Interviewer: A tryptophan sits on a strand of this target, with lysines nearby. The target is the N-terminal domain-containing PadR transcription regulator protein from Actinomycetes, and the binder is a nanobody, numbered sequentially along its chain.

The target sequence is MADSQLRKGVLELIVLASLSRAPAYGGALLQRLENAGMAVSAGTLYPLLNRLKKAGHLAIHWEESPAGPPRKIYTITAAGRSYGERLAGEWRNLAAVVTSHLTALTTDRGDNNAGA

The starting nanobody is QVQLQESGGGLVQAGGSLRLSCAAAGRTSSLDDMGWFRQAPGKEREFVGTMDLDDGSTYYADSVKGRFIISRDNAKNTVYLQMNSLKPEDTAVYYCAAREPGYNYSDPGTYWGQGTQVTVSS

Modelled complex:
Amino acid sequence: MADSQLRKGVLELIVLASLSRAPAYGGALLQRLENAGMAVSAGTLYPLLNRLKKAGHLAIHWEESPAGPPRKIYTITAAGRSYGERLAGEWRNLAAVVTSHLTALTTDRGDNNAGA
Amino acid sequence: QVQLQESGGGLVQAGGSLRLSCAAAGRTSSLDDMGWFRQAPGKEREFVGTMDLDDGSTYYADSVKGRFIISRDNAKNTVYLQMNSLKPEDTAVYYCAAREPGYNYSDPGTYWGQGTQVTVSS
């Protein structure tokens, strides 16, 4: 469960980054995250998308679908990009701190370098 | 999970107006949008319009733009369809539909009402 908590802690940043590269409807975003190694359930992703939309970090627009009613496409806003950039900075600082402490967990033997 | 109940259908003369209601019950906090479809005798079900339940934005089929207005009462979890300038070709069973965030509308709506008949006489 610790891995799940780590993934949830960065999911917001990854979602903003993904939508910064391209807008998506929710199903497409689920697939993008799965392909990127960040698979999440709809029950986790969709409340997050709603929260980001309510906070003004995402907007929607209606896009006609050939199969029926329009799709709801999530788009990152200017505020969302600014928020994502701030989160990315916080992530880089946190990652540096974590990496510094991980050297204490890795041994002097250097065998942790083989997998890079 | 979510139950939808339409009301307000009936018989109206061409040029008249009618207001449909759709009340949602159950786990309604999971819903992303609510809207309306209709099915005339011998025709396929067609999209009428929908409303995003967070920002209130609406989208309408071209055949009803300017004549139909979707609105809501958040205190009652209710969405309305105000139908103005009705024409005989608006005669159909009208269905309320709702969906959860992010899902494709390839099956139109995650949840459906039972339908309410609207008949527009010439």
């Amino acid at each position: 469960m610790a891995d799940s908590q780590l993934r949830k802690g960065v999911l917001e940043l990854i979602v903003l980054a993904s939508l910064s590269r391209a807008p998506a409807y929710g199903g497409a975003l689920l697939q993008r995250l799965e392909n990127a190694g960040m698979a999440v359930s709809a029950g986790t992703l969709y409340p997050l998308l709603n929260r980001l939309k309510k906070a003004g970090h995402l907007a929607i627009h209606w896009e006609e679908s050939p199969a029926g009613p329009p799709r709801k496409i999530y788009t990152i806003t200017a505020a969302g990009r600014s928020y994502g950039e701030r989160l990315a900075g916080e992530w880089r600082n946190l990652a540096a701190v974590v990496t510094s402490h991980l050297t204490a967990l890795t041994t002097d033997r250097g065998d942790n370098n083989a997998g890079a | 999970q979510v139950q939808l109940q339409e009301s307000g259908g009936g018989l109206v003369q061409a040029g008249g107006s009618l207001r449909l209601s759709c009340a949602a019950a159950g786990r309604t906090s999971s819903l992303d949008d609510m809207g309306w479809f209709r099915q005339a005798p011998g025709k396929e079900r067609e999209f009428v319009g929908t409303m995003d339940l967070d920002d209130g934005s609406t989208y309408y089929a071209d055949s009803v733009k300017g004549r139909f207005i979707i609105s809501r009462d958040n205190a009652k979890n209710t969405v309305y369809l105000q139908m103005n300038s009705l024409k005989p070709e608006d005669t159909a069973v009208y269905y309320c539909a709702a969906r959860e965030p992010g899902y494709n509308y390839s099956d139109p709506g995650t949840y459906w009402g039972q339908g309410t008949q609207v008949t527009v006489s010439s």

How do they meet?

Designer: Every structure and outcome here is a computed prediction, with no assay behind it. Aspartates in the binder's CDR1 and CDR2 face target Lys53, Lys54 and Lys72. CDR2 also covers target Trp62, CDR3 lies against the helix bearing Tyr46, and framework phenylalanines meet the Pro69 and Pro70 loop.

Interviewer: What does Asp52Asn do in CDR2?

Designer: Predicted affinity is lower. Asp52 forms salt bridges with target Lys53 and Lys72, and the variant has no reliable pose. Asparagine is similar in size but neutral, so the charge probably matters. The parent sequence stays.

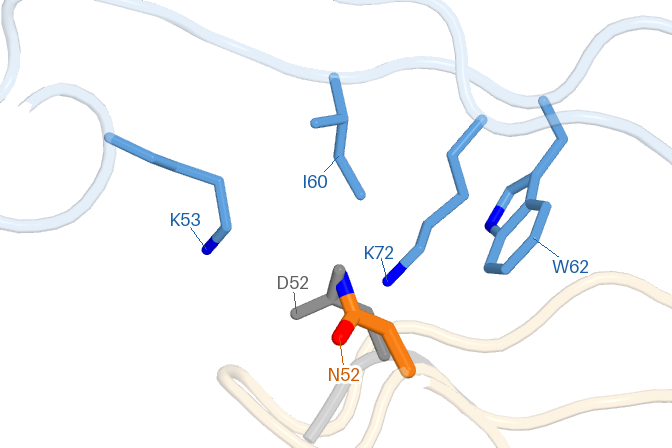
Asp52Asn is shown with the old side chain gray, the new one orange, and target Lys53, Ile60, Trp62 and Lys72 blue. In every panel, a dashed line is a polar contact in that particular model; the description keeps to bonds found in a majority of the models.

Interviewer: And Asp32Glu, Ser57Asp and Gly102Ser together?

Designer: That variant is expected to be a much weaker binder. In the parent sequence, CDR1's Asp32 pairs with target Lys53 and Lys72, CDR2's Ser57 hydrogen-bonds to Trp62, and CDR3's Gly102 grazes Tyr46 and Tyr74. No convincing pose emerges, and the blame cannot be divided.

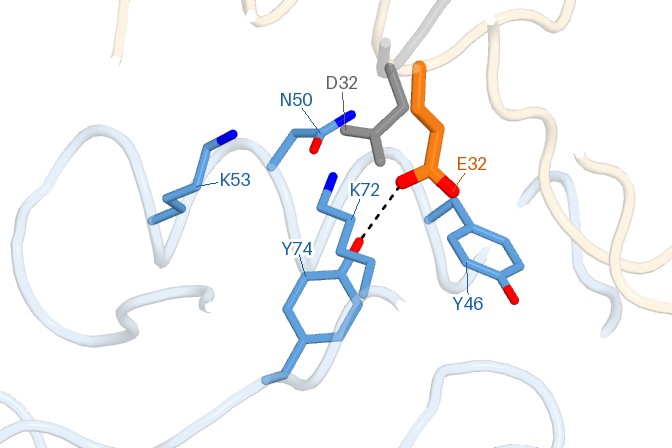
Asp32Glu is shown near target Lys53 and Lys72.

Interviewer: What about Asp32Tyr, Asp54Val and Tyr59Trp?

Designer: Predicted affinity is far lower, and the binder's placement becomes uncertain. Asp54 in CDR2 pairs with target Lys53 and Lys54, so removing it along with Asp32 plausibly leaves the lysines short of partners. The larger ring at 59, over target Trp62 and Pro70, could also contribute.

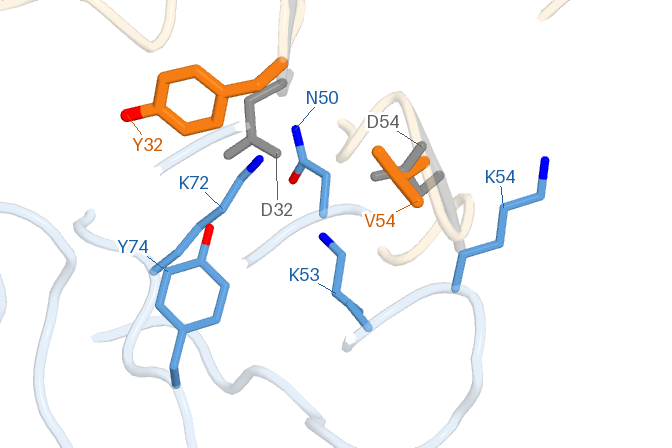
Asp32Tyr and Asp54Val are shown with target Lys53, Lys54 and Lys72.

Interviewer: How about Asp52Asn with Tyr59Ser and Asn104Asp?

Designer: A much weaker binder is expected, with no dependable pose. Besides neutralizing Asp52, this removes the ring against target Trp62 and Pro70, which may deepen the loss. Asn104 in CDR3 only brushes target Tyr25 and Arg71.

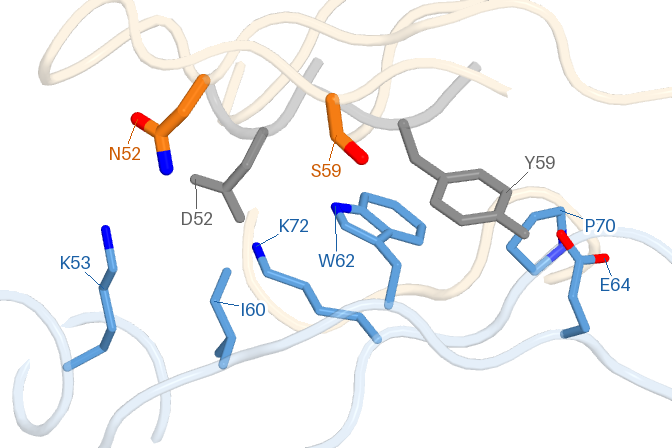
Asp52Asn and Tyr59Ser are shown with target Lys53, Trp62, Pro70 and Lys72.

Interviewer: And Thr58Arg, Tyr59Glu and Tyr103His?

Designer: Predicted affinity is lower, and the pose is unresolved. Thr58 hardly reaches target Trp62, but both tyrosines provide packing, with CDR3's Tyr103 against target Ala42 and Tyr46. Glutamate seems a poor substitute over Trp62, though no edit is isolated.

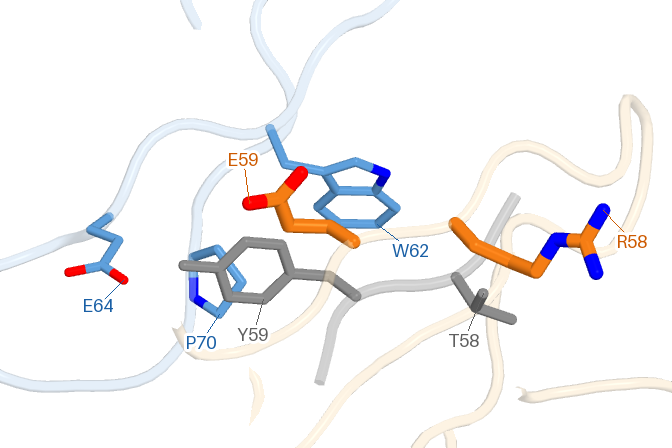
Tyr59Glu and Thr58Arg are shown with target Trp62, Glu64 and Pro70.

Interviewer: What happens with Tyr105Arg in CDR3?

Designer: It is expected to be a weaker binder. Tyr105 rests on target Pro69, whereas arginine finds no lasting partner. The pose shifts, binder Phe47 leaves Pro69, and binder Asp62 approaches the like-charged target Glu64. An aromatic face probably suits that proline better.

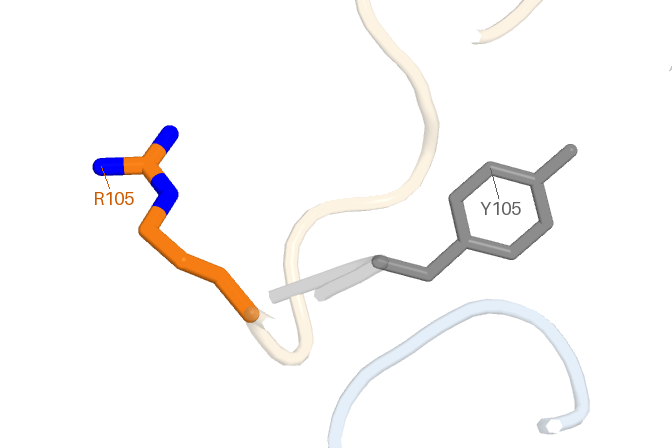
Tyr105Arg is shown with the old binder laid onto the new pose and no target residue close enough to draw.

Interviewer: And Ser57Pro?

Designer: Predicted affinity is about the same. Proline packs against target Ile60 and hydrogen-bonds to Trp62 through its backbone, while binder Tyr103 loses its packing on Tyr46. The changes may cancel, and the parent sequence stays.

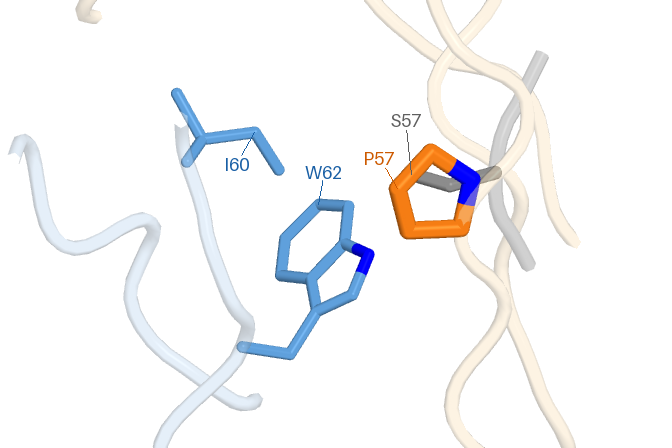
Ser57Pro is shown with target Ile60 and Trp62.

Interviewer: What do Asp55Tyr, Tyr103Arg and Ser106Ala give?

Designer: This variant is expected to be a stronger binder, and it becomes the parent sequence. In CDR2, Asp55 only skims target Ile60, while tyrosine lies against Lys53 and Ala59 and hydrogen-bonds to the Leu58 backbone. Arg103 keeps the packing on target Tyr46, and CDR3 position 106 has no steady contact either way. No single edit can take the credit.

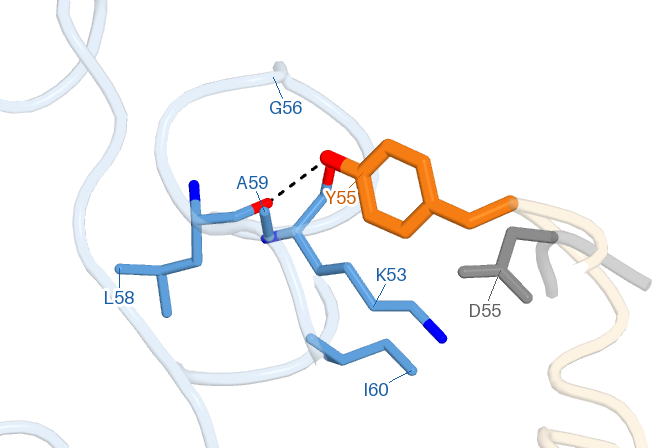
Asp55Tyr is shown with target Lys53, Leu58, Ala59 and Ile60.

Interviewer: What about Asp32Leu alone?

Designer: Predicted affinity is much lower. Leucine cannot replace the salt bridges to target Lys53 and Lys72, and no trustworthy pose remains. Since this edit stands alone, it points to a need for the carboxylate.

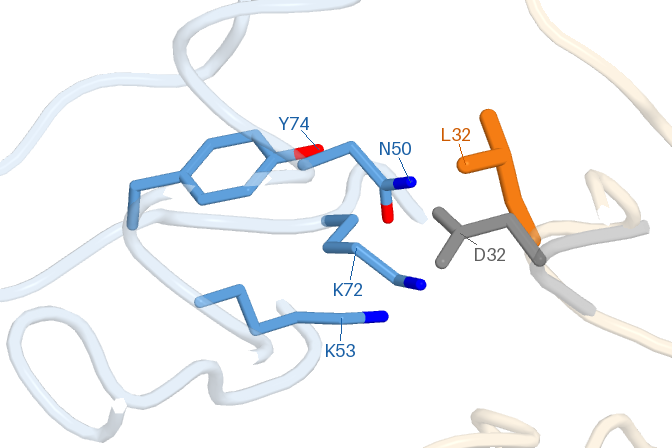
Asp32Leu is laid onto the earlier pose near target Lys53 and Lys72.

Interviewer: And Gly102Asp?

Designer: A far weaker binder is expected. Glycine lightly touches target Tyr46 and Tyr74, aspartate just reaches Tyr46, and binder Phe47 comes off Pro69. These small changes hardly explain the loss. Perhaps the loop needs glycine's flexibility or lack of bulk.

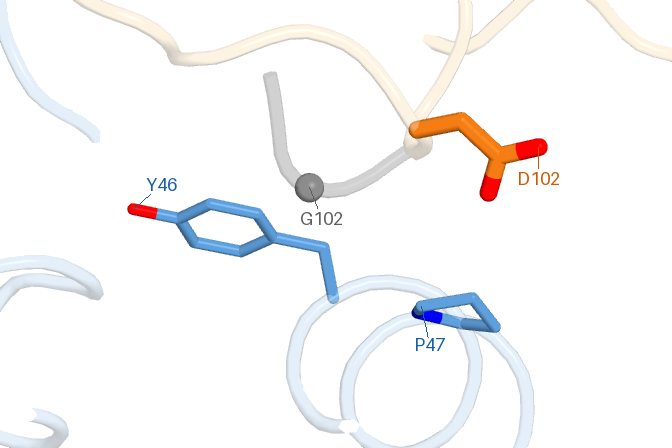
Gly102Asp is shown near target Tyr46 and Pro47, with the old binder laid onto the new pose.

Interviewer: How do Asp54Glu, Gly102Thr and Asn104Ile fare?

Designer: Predicted affinity is far lower, with no settled pose. Glutamate keeps the charge facing target Lys53 and Lys54 but reaches farther, and Asn104 has little contact to lose. Replacing Gly102 might be enough to account for it.

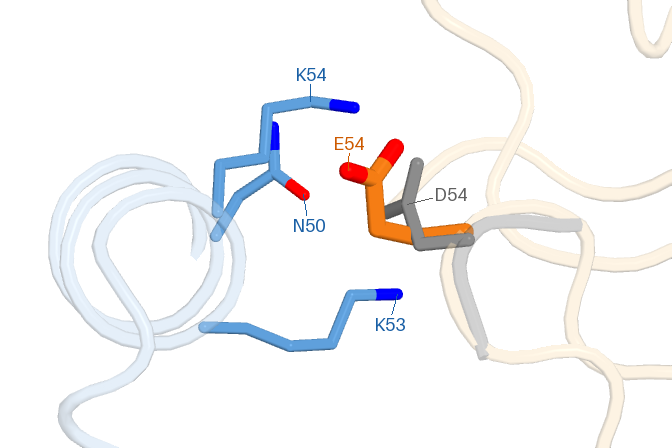
Asp54Glu is laid onto the earlier pose beside target Asn50, Lys53 and Lys54.

Interviewer: And Asp54Glu with Tyr59Asn and Arg103Thr?

Designer: This too is expected to be a much weaker binder, and it cannot be placed confidently. It shortens the side chains covering target Trp62, Glu64, Pro70 and Tyr46, so Asp54Glu itself remains hard to judge.

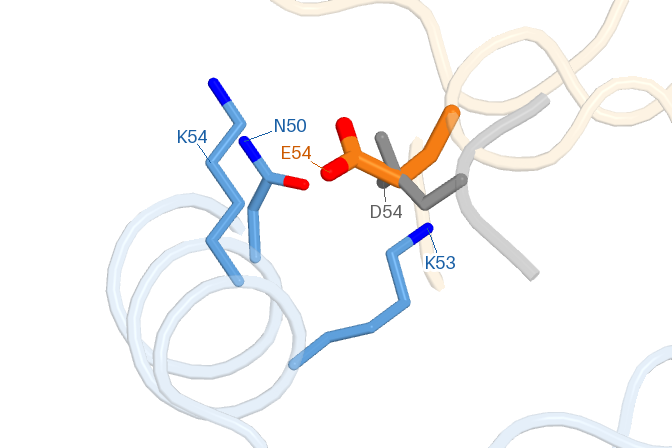
Asp54Glu is shown with target Asn50, Lys53 and Lys54.

Interviewer: What does Asn104Asp do by itself?

Designer: Predicted affinity is essentially unchanged. Asparagine brushes target Arg71, and aspartate makes no persistent contact, so a nearby positive charge does not guarantee a salt bridge. The edit is not kept.

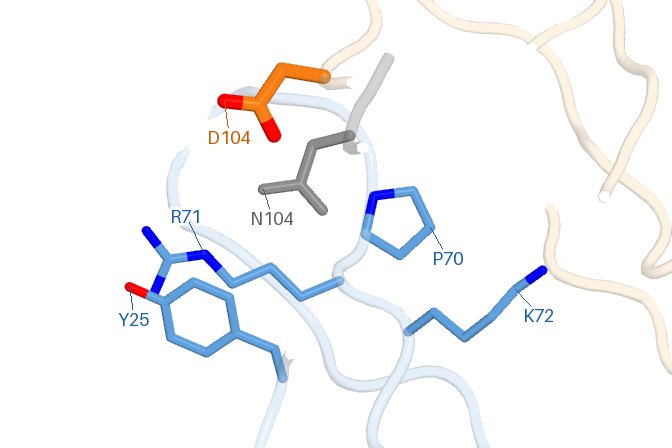
Asn104Asp is shown with target Tyr25, Pro70, Arg71 and Lys72.

Interviewer: And Tyr55Ala?

Designer: It is expected to bind about as well. The tyrosine's packing and hydrogen bond disappear, but binder Asp52 now packs on target Lys53, and Ser57 on Ile60. The ring seems dispensable, perhaps because its neighbors compensate. Tyr55 stays in the parent sequence.

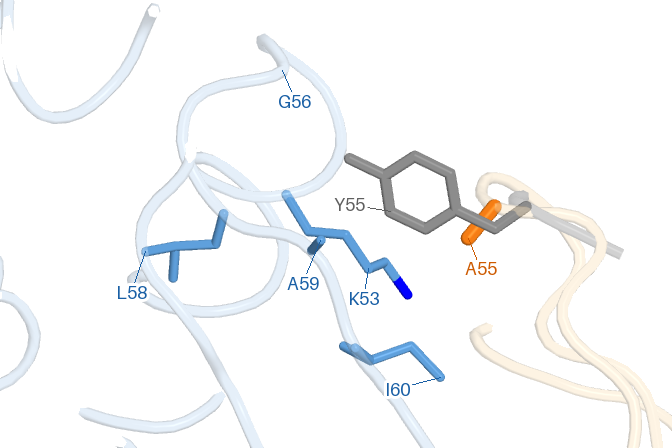
Tyr55Ala is shown with target Lys53, Leu58, Ala59 and Ile60.

Interviewer: What about Gly109Asp in CDR3?

Designer: Predicted affinity is higher, and the edit is carried forward. Neither residue holds a contact with the target, so the effect is presumably indirect, perhaps through loop shape. Binder Gly102 gains a backbone hydrogen bond to target Tyr74 and Ala106 settles on Pro69, although some CDR2 contacts are lost.

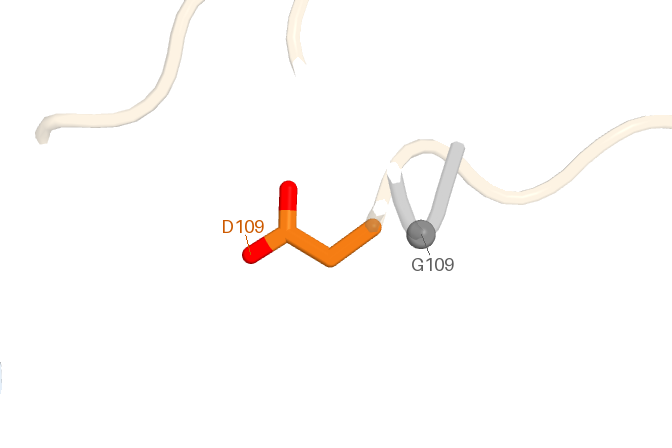
Gly109Asp is shown with no target residue close enough to draw.

Interviewer: And Asp33Phe in CDR1?

Designer: It is expected to be a far weaker binder. Asp33 lies against target Trp62 and forms a salt bridge with Lys72, while the variant lacks a credible pose. Lost charge and added bulk could both be responsible.

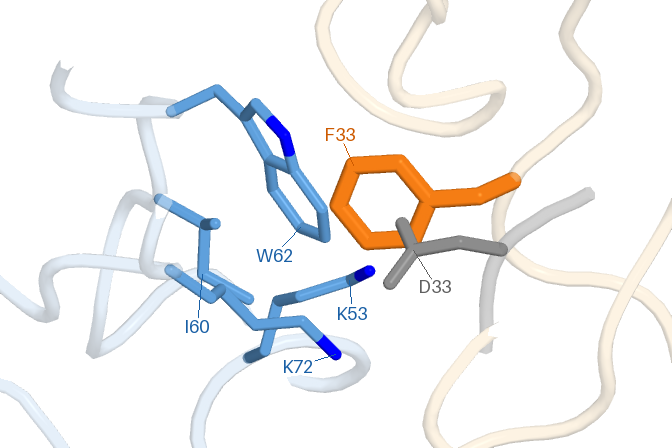
Asp33Phe is shown with target Lys53, Ile60, Trp62 and Lys72.

Interviewer: How about Asp33Tyr, Gly102Ile and Asn104Tyr?

Designer: Predicted affinity is much lower, and the pose is again indeterminate. A ring replaces the partner of target Lys72, and a branched side chain replaces the glycine bonded to Tyr74. Either could suffice, leaving the effect of Asn104Tyr unknown.

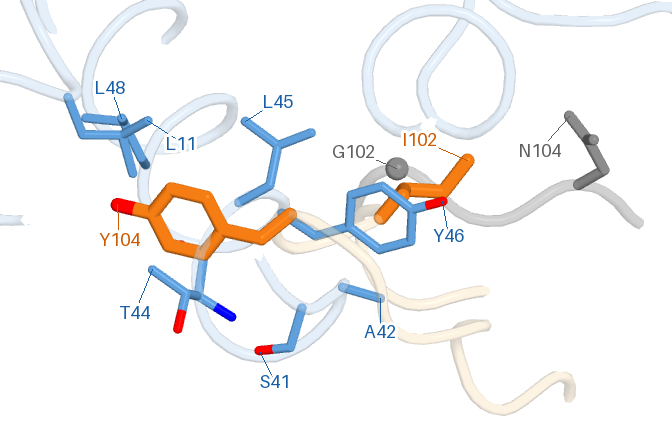
Gly102Ile and Asn104Tyr are laid onto the earlier pose, with target Ala42, Leu45 and Tyr46 among the residues drawn.

Interviewer: What does Tyr55Leu do?

Designer: A stronger binder is expected, and this becomes the parent sequence. Leucine gives up tyrosine's hydrogen bonds to the target backbone and its Ile60 contact, but still packs on Lys53. Binder Asp52 also packs there, while Asp54 loses its salt bridge to Lys54. Leucine may fit the lysine's hydrocarbon stem better.

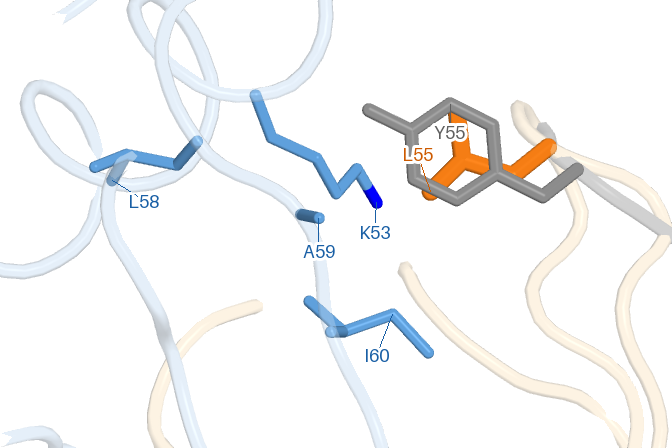
Tyr55Leu is shown with target Lys53, Leu58, Ala59 and Ile60.

Interviewer: And Leu55Asn?

Designer: Predicted affinity is far lower. Asparagine only grazes target Ile60, and both it and Asp52 are left without packing on Lys53, although the Lys54 salt bridge returns. With a similar size but a polar tip, it suggests that nonpolar character matters here. Leucine stays.

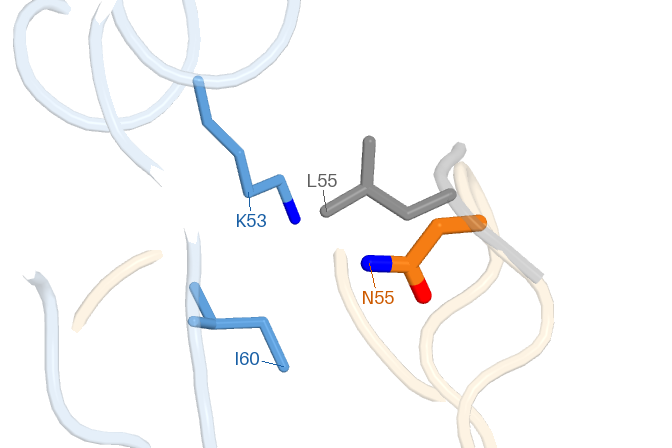
Leu55Asn is shown with target Lys53 and Ile60.

Interviewer: Which design is best overall?

Designer: The one carrying Asp55Leu, Tyr103Arg, Ser106Ala and Gly109Asp. Its predicted affinity is far higher than at the start, and its interface is modelled with confidence.

Its sequence is QVQLQESGGGLVQAGGSLRLSCAAAGRTSSLDDMGWFRQAPGKEREFVGTMDLDLGSTYYADSVKGRFIISRDNAKNTVYLQMNSLKPEDTAVYYCAAREPGRNYADPDTYWGQGTQVTVSS

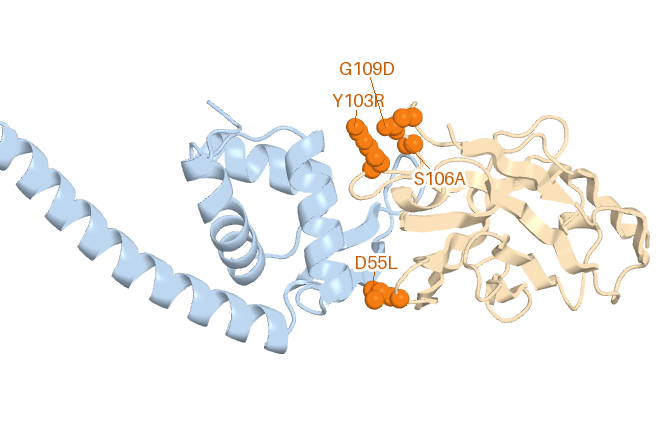
The final complex is shown with the target pale blue, the binder pale orange, and side chains that differ from the start as orange spheres.

Interviewer: What does this target want from a binder?

Designer: The predictions favor aspartates at binder positions 32, 33 and 52, facing target Lys53 and Lys72. Asp54 looks worth keeping too, though it is never changed alone. They favor leucine at 55 against Lys53, glycine at 102 beside Tyr74, tyrosine at 105 on Pro69 and, less certainly, tyrosine at 59 over Trp62 and Pro70. Arginine at 103 can cover target Tyr46, and aspartate at 109 seems to help indirectly. Positions 57 and 104 tolerate some change. The edits to avoid are those that neutralize the aspartate cluster, add a side chain at 102, put asparagine at 55 or take the aromatic ring off Pro69.